Target, the DKNYY domain-containing protein from Elizabethkingia anophelis: MMHQTFYFSDGSSADGTTQISSGYAKDKHQVYCYDHTGKVKILKGADPKTFVSCNNGKFAKDSRYIYYYFHQIKKADPKTWKLLDLEEGYSCDAKHAFRFKTCLKNTDIATLSIYEFTDKEGYTTKFLKDKNGLFDLDGTRITEDKLKKDYA

Starting design, a 67-residue minibinder: MEELIEALLRLAARARSAEALRVKRLVERDVRRIRERRRASKKQRRRDFYWLEGKYDYLEKLHAQEQ

Here is the predicted structure of the unmutated complex.
Amino acid sequence: MMHQTFYFSDGSSADGTTQISSGYAKDKHQVYCYDHTGKVKILKGADPKTFVSCNNGKFAKDSRYIYYYFHQIKKADPKTWKLLDLEEGYSCDAKHAFRFKTCLKNTDIATLSIYEFTDKEGYTTKFLKDKNGLFDLDGTRITEDKLKKDYA
Amino acid sequence: MEELIEALLRLAARARSAEALRVKRLVERDVRRIRERRRASKKQRRRDFYWLEGKYDYLEKLHAQEQ
Repeated sequence: MMHQTFYFSDGSSADGTTQISSGYAKDKHQVYCYDHTGKVKILKGADPKTFVSCNNGKFAKDSRYIYYYFHQIKKADPKTWKLLDLEEGYSCDAKHAFRFKTCLKNTDIATLSIYEFTDKEGYTTKFLKDKNGLFDLDGTRITEDKLKKDYA
Repeated sequence: MEELIEALLRLAARARSAEALRVKRLVERDVRRIRERRRASKKQRRRDFYWLEGKYDYLEKLHAQEQ
């Protein structure tokens, strides 16, 4: 069952739920997730005892998983996970890099960096790069030449 | 998608700080580009949706810091 809940400034509510961030709330049994429309769903599999926000927003973790909105970030290890860039949704753990919920396959974390391309209008798009090259926004490999053509 | 765009534009309209105003400009550009696409693949539409969700999350954070 889903419903809107009013939260006080300390994060508490009249129905016993506690707001964690702009995207999450919990009580002692469940974690709830909601979006900009106020739609609320139980975040299945989330452990309210260990659940915390990672960015005071829509990234969160518990002892087992990393979450973005309603989604688990597959393959992310909460023990080593960190957010790299909130605006473009880049994160990584000891083994993998991610954009929002998408895993970038075969990433070399030790050489990971952000590559910026600025188009003719002055707008910058950020891409992940490792020693083997660039990743497109969908997590697939892309050459620098094709990237500059596709995002010109 | 249109519901998210409308919510995001309303949130961006509340921008007052320099960083929030910068993000407002990016949101307006991104929405314009998305609306101007004549054909978009399923992959492109999903990518656009997650981009807008990310900016919504970021703007909410900025506004919370102002309160």

Every structure and outcome described here was computed, not measured.

## Round 1: L26N/R46E

The replacements changed the binder's Leu26, in helix 2, and Arg46, in helix 3. Neither had assignable contacts, because the starting design could not be placed reliably on the target. Given L26N/R46E, the model expected greatly improved binding, and the variant became the running best.

Asn26 hydrogen-bonded to the backbone of the target's Thr124, and Glu46 formed a salt bridge with its Lys101. Leucine cannot make such a side-chain bond, and arginine would repel a lysine, so either change or both could have helped.

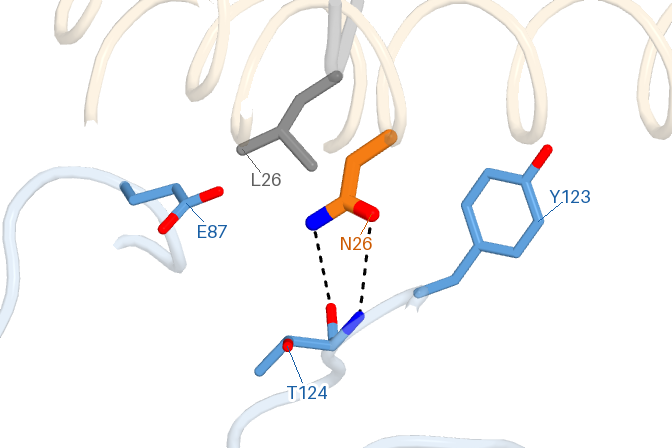
L26N beside the target's Glu87, Tyr123 and Thr124, with the old side chain gray, the new one orange and target residues blue. Here and below, any dashes link polar atoms that lie close in one sampled model; the text follows the consensus of the predictions, so the two can differ.

## Round 2: R29K

The binder's Arg29, in helix 2, lay against the target's Tyr123 and hydrogen-bonded to Thr125. What R29K produced was weaker predicted binding, and it was not kept.

Lys29 still touched Tyr123 but traded the hydrogen bond for salt bridges with the target's Asp119 and Glu121. Arginine's flat guanidinium group may suit the tyrosine ring better, so preserving charge was apparently not enough.

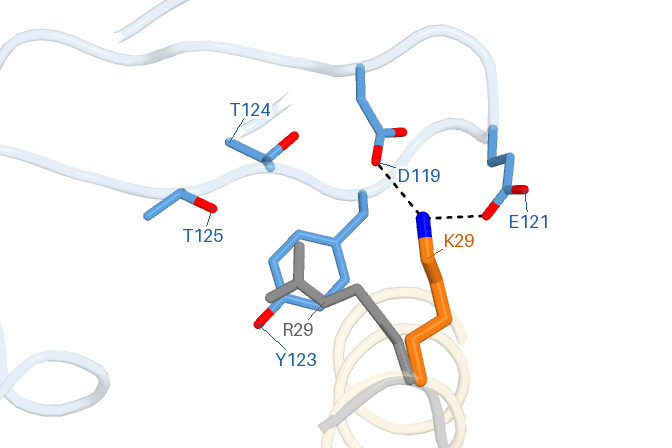
R29K with the target's Asp119, Glu121, Tyr123 and Thr125.

## Round 3: R32Q/E53T

The binder's Arg32, in helix 2, only grazed the target's Glu121 and Tyr123. Glu53, in helix 3, hydrogen-bonded to the target's His36 and Tyr69 and rested on the latter. Predicted affinity for the R32Q/E53T variant went down sharply, and the running best stood.

No dependable pose emerged. Short, branched threonine may have fitted the helix and Tyr69 poorly, but losing the arginine could also have mattered.

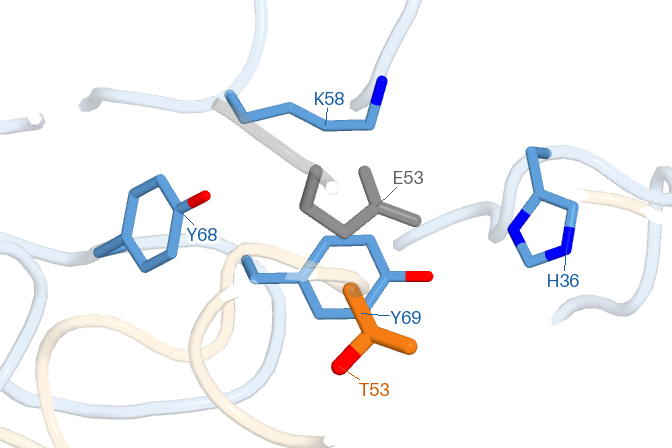
E53T overlaid on the earlier pose, near the target's His36, Lys58, Tyr68 and Tyr69.

## Round 4: R22E/G54S

The binder's Arg22, in helix 2, paired with the target's Glu87 while lying near the like-charged Lys126. Gly54, in helix 3, brushed the target's Tyr68, Leu86, Glu87 and Phe100. With R22E/G54S, the binder's predicted affinity for the target fell steeply, and the pair was dropped.

The variant's placement was uncertain. Charge reversal could have set Glu22 against Glu87, and serine may have crowded a space that fitted glycine.

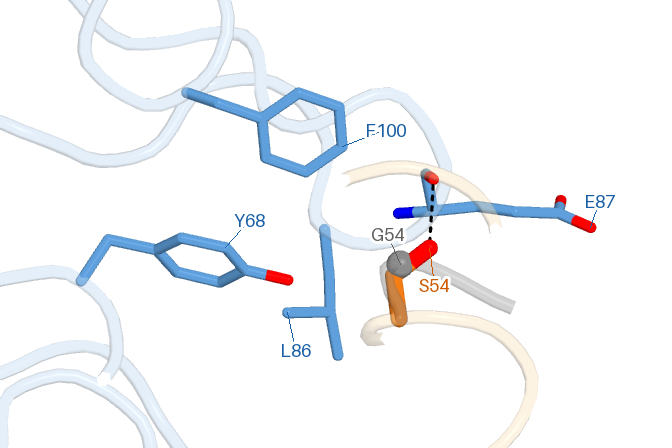
G54S among the target's Tyr68, Leu86, Glu87 and Phe100.

## Round 5: R32E

This replacement reversed the charge of the binder's Arg32, at the fringe of the target's Glu121 and Tyr123. Given R32E, the model expected greatly diminished binding, so arginine stayed.

Glu32 made no lasting target contact, and the binder's Phe49 left the target's Tyr69. Arginine may have offered longer-range attraction to Glu121 or supported the binder's fold, but its faint contacts did not explain so large an effect.

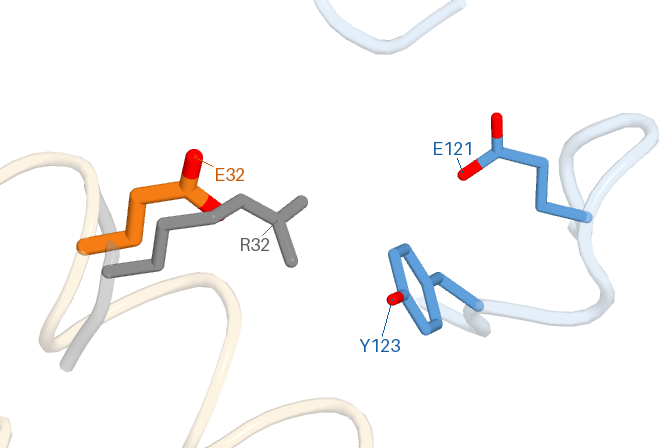
R32E near the target's Glu121 and Tyr123.

## Round 6: Y50N/E60L

In helix 3, the binder's Tyr50 nestled among the target's Tyr68, His71, Phe100 and Lys101, hydrogen-bonding to His71. Glu60 bonded to the target's Ser22 and formed a salt bridge with its Lys58. What Y50N/E60L produced was much weaker predicted binding, and neither replacement was retained.

Asn50 reached only Phe100, and Leu60 found no steady partner. Losing the aromatic packing, the polar bonds or both probably accounted for the decline.

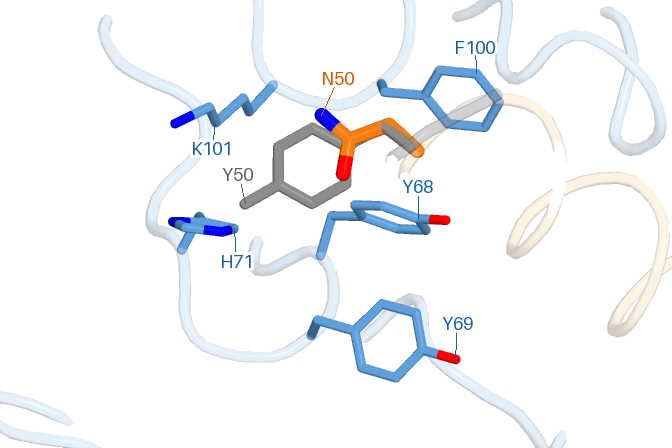
Y50N with the target's Tyr68, His71, Phe100 and Lys101.

## Round 7: D57T

The binder's Asp57, in helix 3, lay against the target's Gly57 and Lys58 and hydrogen-bonded to its Asn55 and the Lys58 backbone. Predicted affinity for the D57T variant went down, and aspartate remained.

Thr57 kept only the packing against Lys58. A carboxylate can accept several hydrogen bonds from this target loop, which a single hydroxyl apparently could not match.

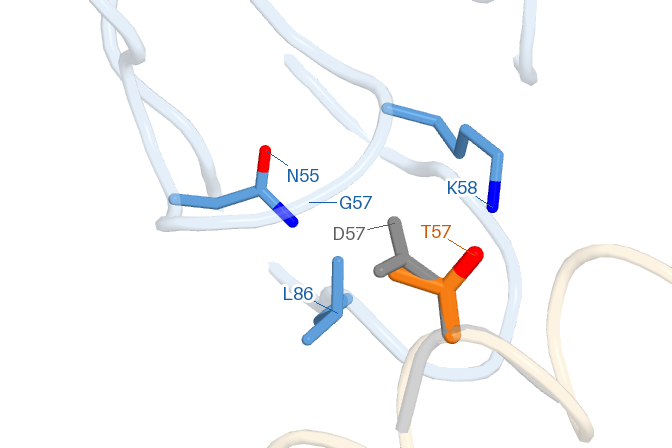
D57T beside the target's Asn55, Gly57 and Lys58.

## Round 8: E53M

The binder's Glu53 sat against the target's Tyr69, with hydrogen bonds to that residue and His36. With E53M, the predicted affinity for the target rose, giving a new running best.

Met53 gave up those bonds and packed against Tyr69 and the target's Lys58. A flexible nonpolar chain probably suited the ring and the lysine's hydrocarbon stem, while avoiding the cost of stripping water from a carboxylate.

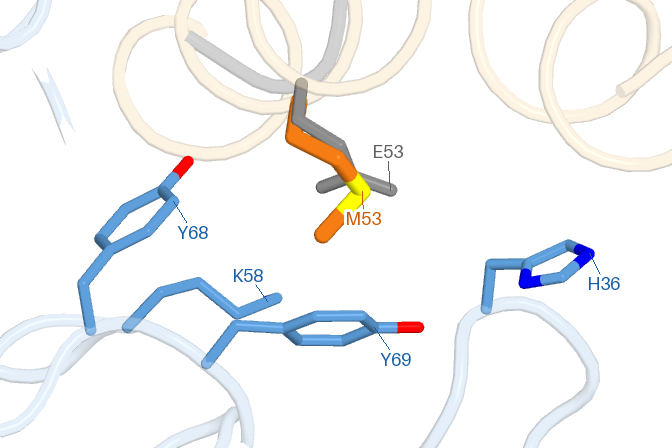
E53M with the target's His36, Lys58, Tyr68 and Tyr69.

## Round 9: V23H/K55R

The binder's Val23, in helix 2, scarcely reached the target's Glu87. Lys55, in helix 3, lay along Glu87 and formed salt bridges with it and Glu88. Given V23H/K55R, the model expected greatly diminished binding, and the pair was set aside.

His23 hydrogen-bonded to Glu87. Arg55 kept the Glu88 bridge and bonded to the Glu87 backbone, but came near the target's positive Arg99. That repulsion, or crowding around Glu87, may have outweighed the new bonds.

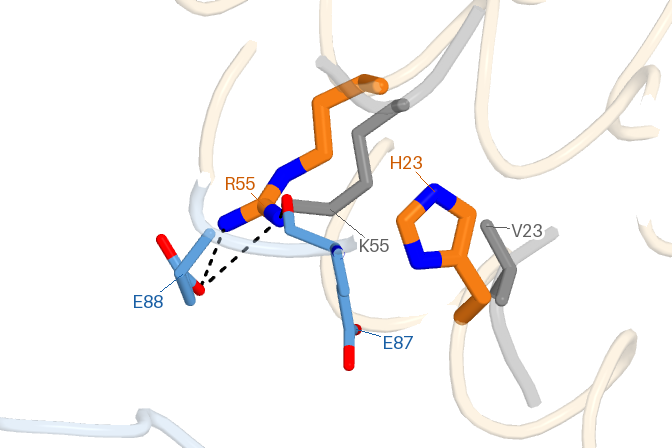
K55R and V23H beside the target's Glu87 and Glu88.

## Round 10: V23H/Y56D

The binder's Val23 lightly touched the target's Glu87, and Tyr56, in helix 3, just reached the target's Lys58. What V23H/Y56D produced was much weaker predicted binding, leaving the running best unchanged.

The model could not settle on a pose. The two faint original contacts explained little, and although histidine had also appeared in round 9, its effect was never isolated.

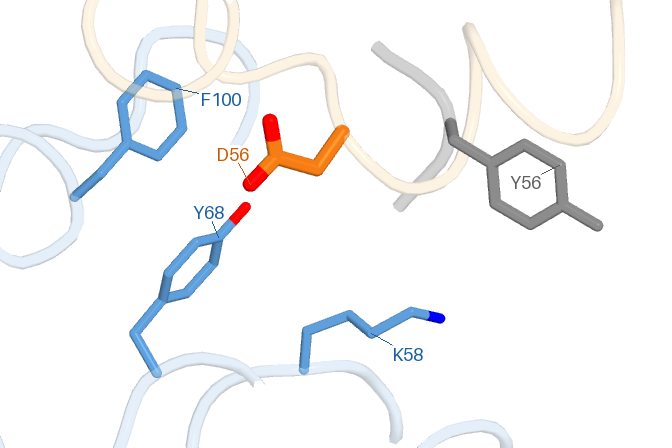
Y56D overlaid on the earlier pose, near the target's Lys58, Tyr68 and Phe100.

## Round 11: N26E/Y50R

In the running best, the binder's Asn26 rested on the target's Tyr123, and Tyr50 occupied the site formed by the target's Tyr68, His71, Phe100 and Lys101. Predicted affinity for the N26E/Y50R variant went down greatly, and it was discarded.

No reliable complex was obtained. Arginine would have removed the ring and put positive charge beside Lys101, while Glu26 may have been repelled by the target's Glu87.

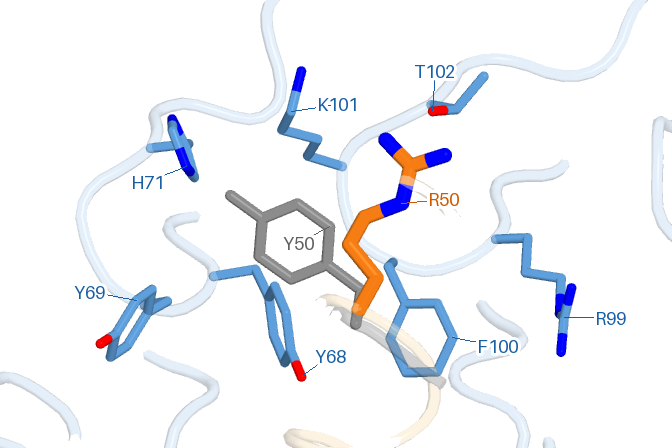
Y50R overlaid on the earlier pose, among the target's Tyr68, His71, Phe100 and Lys101.

## Round 12: F49Y/W51N

In helix 3, the binder's Phe49 contacted the target's His36 and Tyr69, and Trp51 leaned on the target's Leu137. With F49Y/W51N, the predicted affinity for the target rose, and this became the running best.

Tyr49 only skimmed His36, while Asn51 hydrogen-bonded to the target's Arg99. The backbones of the binder's Met53 and Gly54 gained bonds to Tyr69 and the target's Tyr68, respectively, and the binder's Ala7 met His36. The helix may have seated better, though neither replacement could be credited alone.

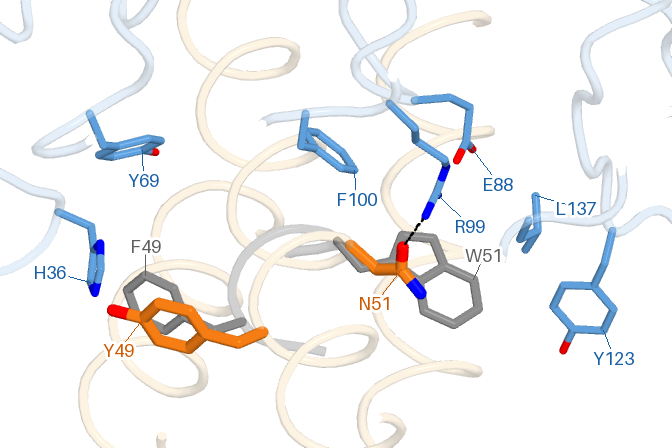
W51N and F49Y with the target's His36, Tyr69, Arg99 and Leu137.

## Round 13: A7Y/R22D

The binder's Ala7, in helix 1, touched the target's His36, and Arg22 held its salt bridge with the target's Glu87. Given A7Y/R22D, the model expected greatly diminished binding, so neither was adopted.

Tyr7 covered His36 and the target's Thr37, but Asp22 had no stable contact, and the backbone bonds from round 12 disappeared. Losing the salt bridge was a plausible cause, as in round 4, though the bulky tyrosine might also have shifted the binder.

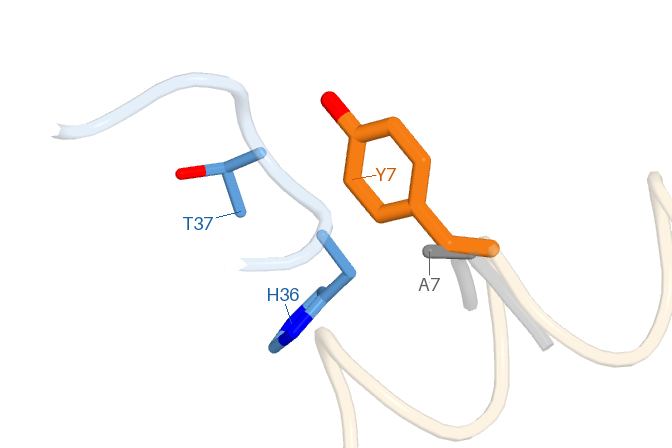
A7Y beside the target's His36 and Thr37.

## Round 14: N26D/K55L

The binder's Asn26 bonded to the backbone of the target's Thr124, and Lys55 bridged the target's Glu87 and Glu88. What N26D/K55L produced was much weaker predicted binding, and the running best held.

Asp26 lost the backbone bond, touched the target's Tyr123 and lay near the like-charged Glu87. Leu55 still packed against Glu87 but could form no salt bridges. Both changes made the binder more negative beside an acidic loop, probably to its cost.

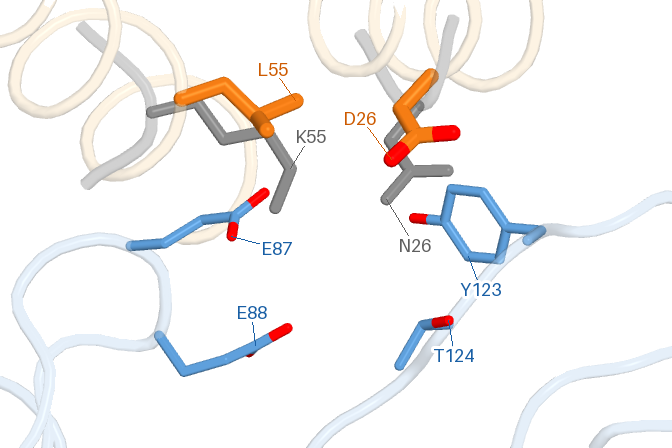
K55L and N26D with the target's Glu87, Glu88, Tyr123 and Thr124.

## Round 15: R29P/K61H

The binder's Arg29 rested on the target's Tyr123, and Lys61, in helix 3, on the target's Leu86. Predicted affinity for the R29P/K61H variant went down sharply, and it was not carried forward.

The binder had no well-defined position on the target. Proline lacks the backbone NH that a helix needs and may have distorted helix 2, while the histidine's share remained unknown.

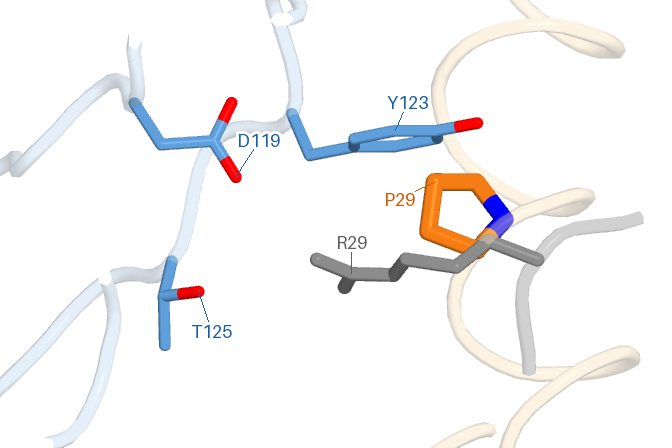
R29P overlaid on the earlier pose, near the target's Asp119, Tyr123 and Thr125.

## Round 16: N26L/M53E

These replacements restored two starting residues, removing the binder's Asn26, bonded to the target's Thr124 backbone, and Met53, which lay against the target's Tyr69. With N26L/M53E, the predicted affinity for the target fell greatly, and both reversions were dropped.

Leu26 touched the target's Tyr123 without a hydrogen bond. Glu53 kept the packing and backbone bond to Tyr69, but the binder lost its Glu46 salt bridge and Tyr50's hold on the target's His71. Round 8 suggested that removing methionine contributed, and leucine may have added to the loss.

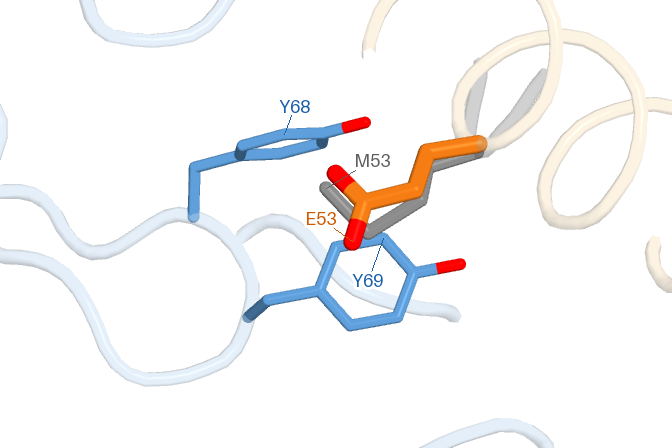
M53E beside the target's Tyr68 and Tyr69.

## Round 17: L4K/N26R

The binder's Leu4, in helix 1, contacted the target's His36, while Asn26 bonded to the target's Thr124 backbone. Given L4K/N26R, the model expected essentially unaltered binding, and the running best stayed.

Lys4 formed a salt bridge with the target's Asp35 and touched its Thr37. Arg26 paired with the target's Glu87, but the binder's Arg22 lost that partner, and Lys55 lost the target's Glu88. Gains and losses seemingly cancelled, so asparagine was not indispensable in this combination.

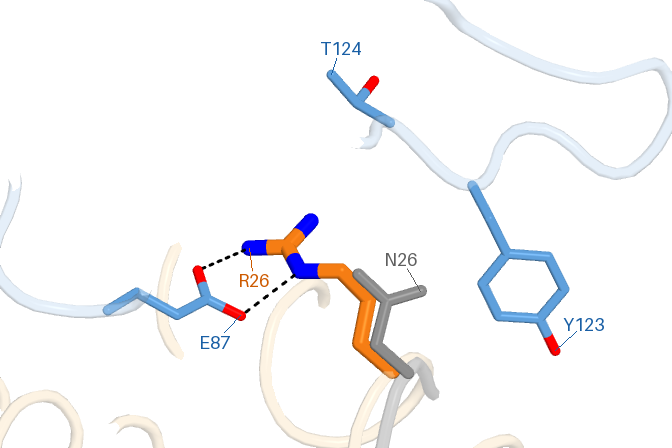
N26R with the target's Glu87, Tyr123 and Thr124.

## Round 18: Y56D

The binder's Tyr56 now lay against the target's His36. What Y56D produced was much weaker predicted binding, so tyrosine was retained.

The model found no trustworthy pose. Aspartate offers little packing surface and is a poor helix former, so the ring may have supported both interface and fold. This replacement alone could also have explained round 10.

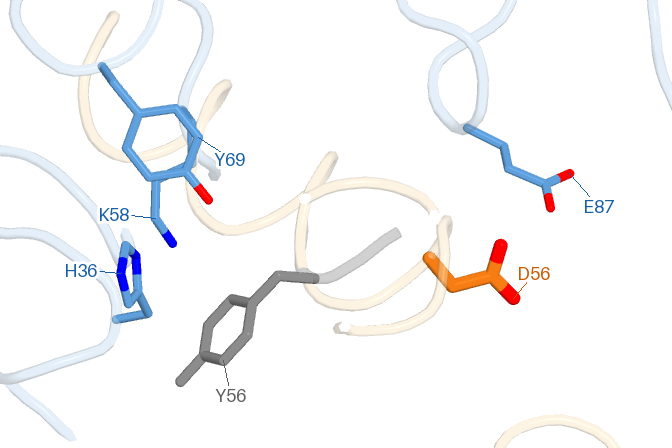
Y56D overlaid on the earlier pose, near the target's His36, Lys58, Tyr69 and Glu87.

## Round 19: N51W/G54A

The binder's Asn51 hydrogen-bonded to the target's Arg99, and the Gly54 backbone to the target's Tyr68. Predicted affinity for the N51W/G54A variant went down, and it was not kept.

Both new side chains packed against the target's Phe100, but those two bonds vanished, as did the bond from the binder's Met53 backbone to the target's Tyr69. The added bulk may have kept helix 3 from seating closely.

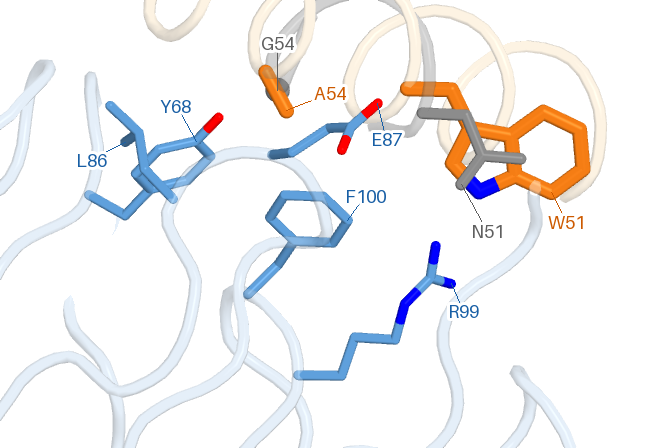
G54A and N51W with the target's Tyr68, Arg99 and Phe100.

## The resulting design

The overall best came from round 12 and carried L26N/R46E/F49Y/W51N/E53M. It had a confidently modelled interface and far stronger predicted binding than the start.

Final sequence: MEELIEALLRLAARARSAEALRVKRNVERDVRRIRERRRASKKQRERDYYNLMGKYDYLEKLHAQEQ

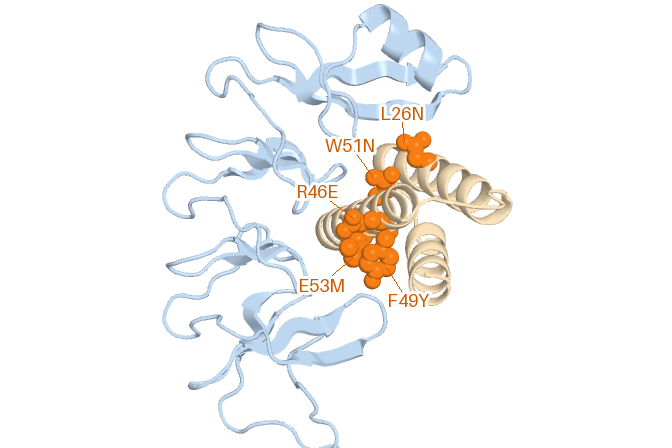
The final complex, with the target pale blue, the binder pale orange and side chains that differ from the start as orange spheres.

## What this target wants from a binder

The predictions favored an interface carried mainly by binder helix 3. Single replacements supported Met53 against the target's Tyr69, Tyr56 against its His36, and Asp57 bonding to its Asn55 and Lys58. In helix 2, they supported arginine at position 29, on the target's Tyr123, and at the lightly touching position 32.

Paired replacements gave less certain guidance. They favored an aromatic Tyr50 in the target's Tyr68, His71, Phe100 and Lys101 site, a small Gly54, and polar Asn26 and Asn51 facing the target's Thr124 and Arg99. Charges were best complementary: the binder's Arg22 and Lys55 toward the target's acidic Glu87 and Glu88 loop, and its Glu46 and Glu60 toward the target's Lys101 and Lys58.

The predictions disfavored acidic residues at binder positions 22, 26, 32 and 56, added bulk at 23 or 54, and proline within helix 2. Even swapping lysine and arginine was no safe choice, and extra contacts did not by themselves mean tighter predicted binding.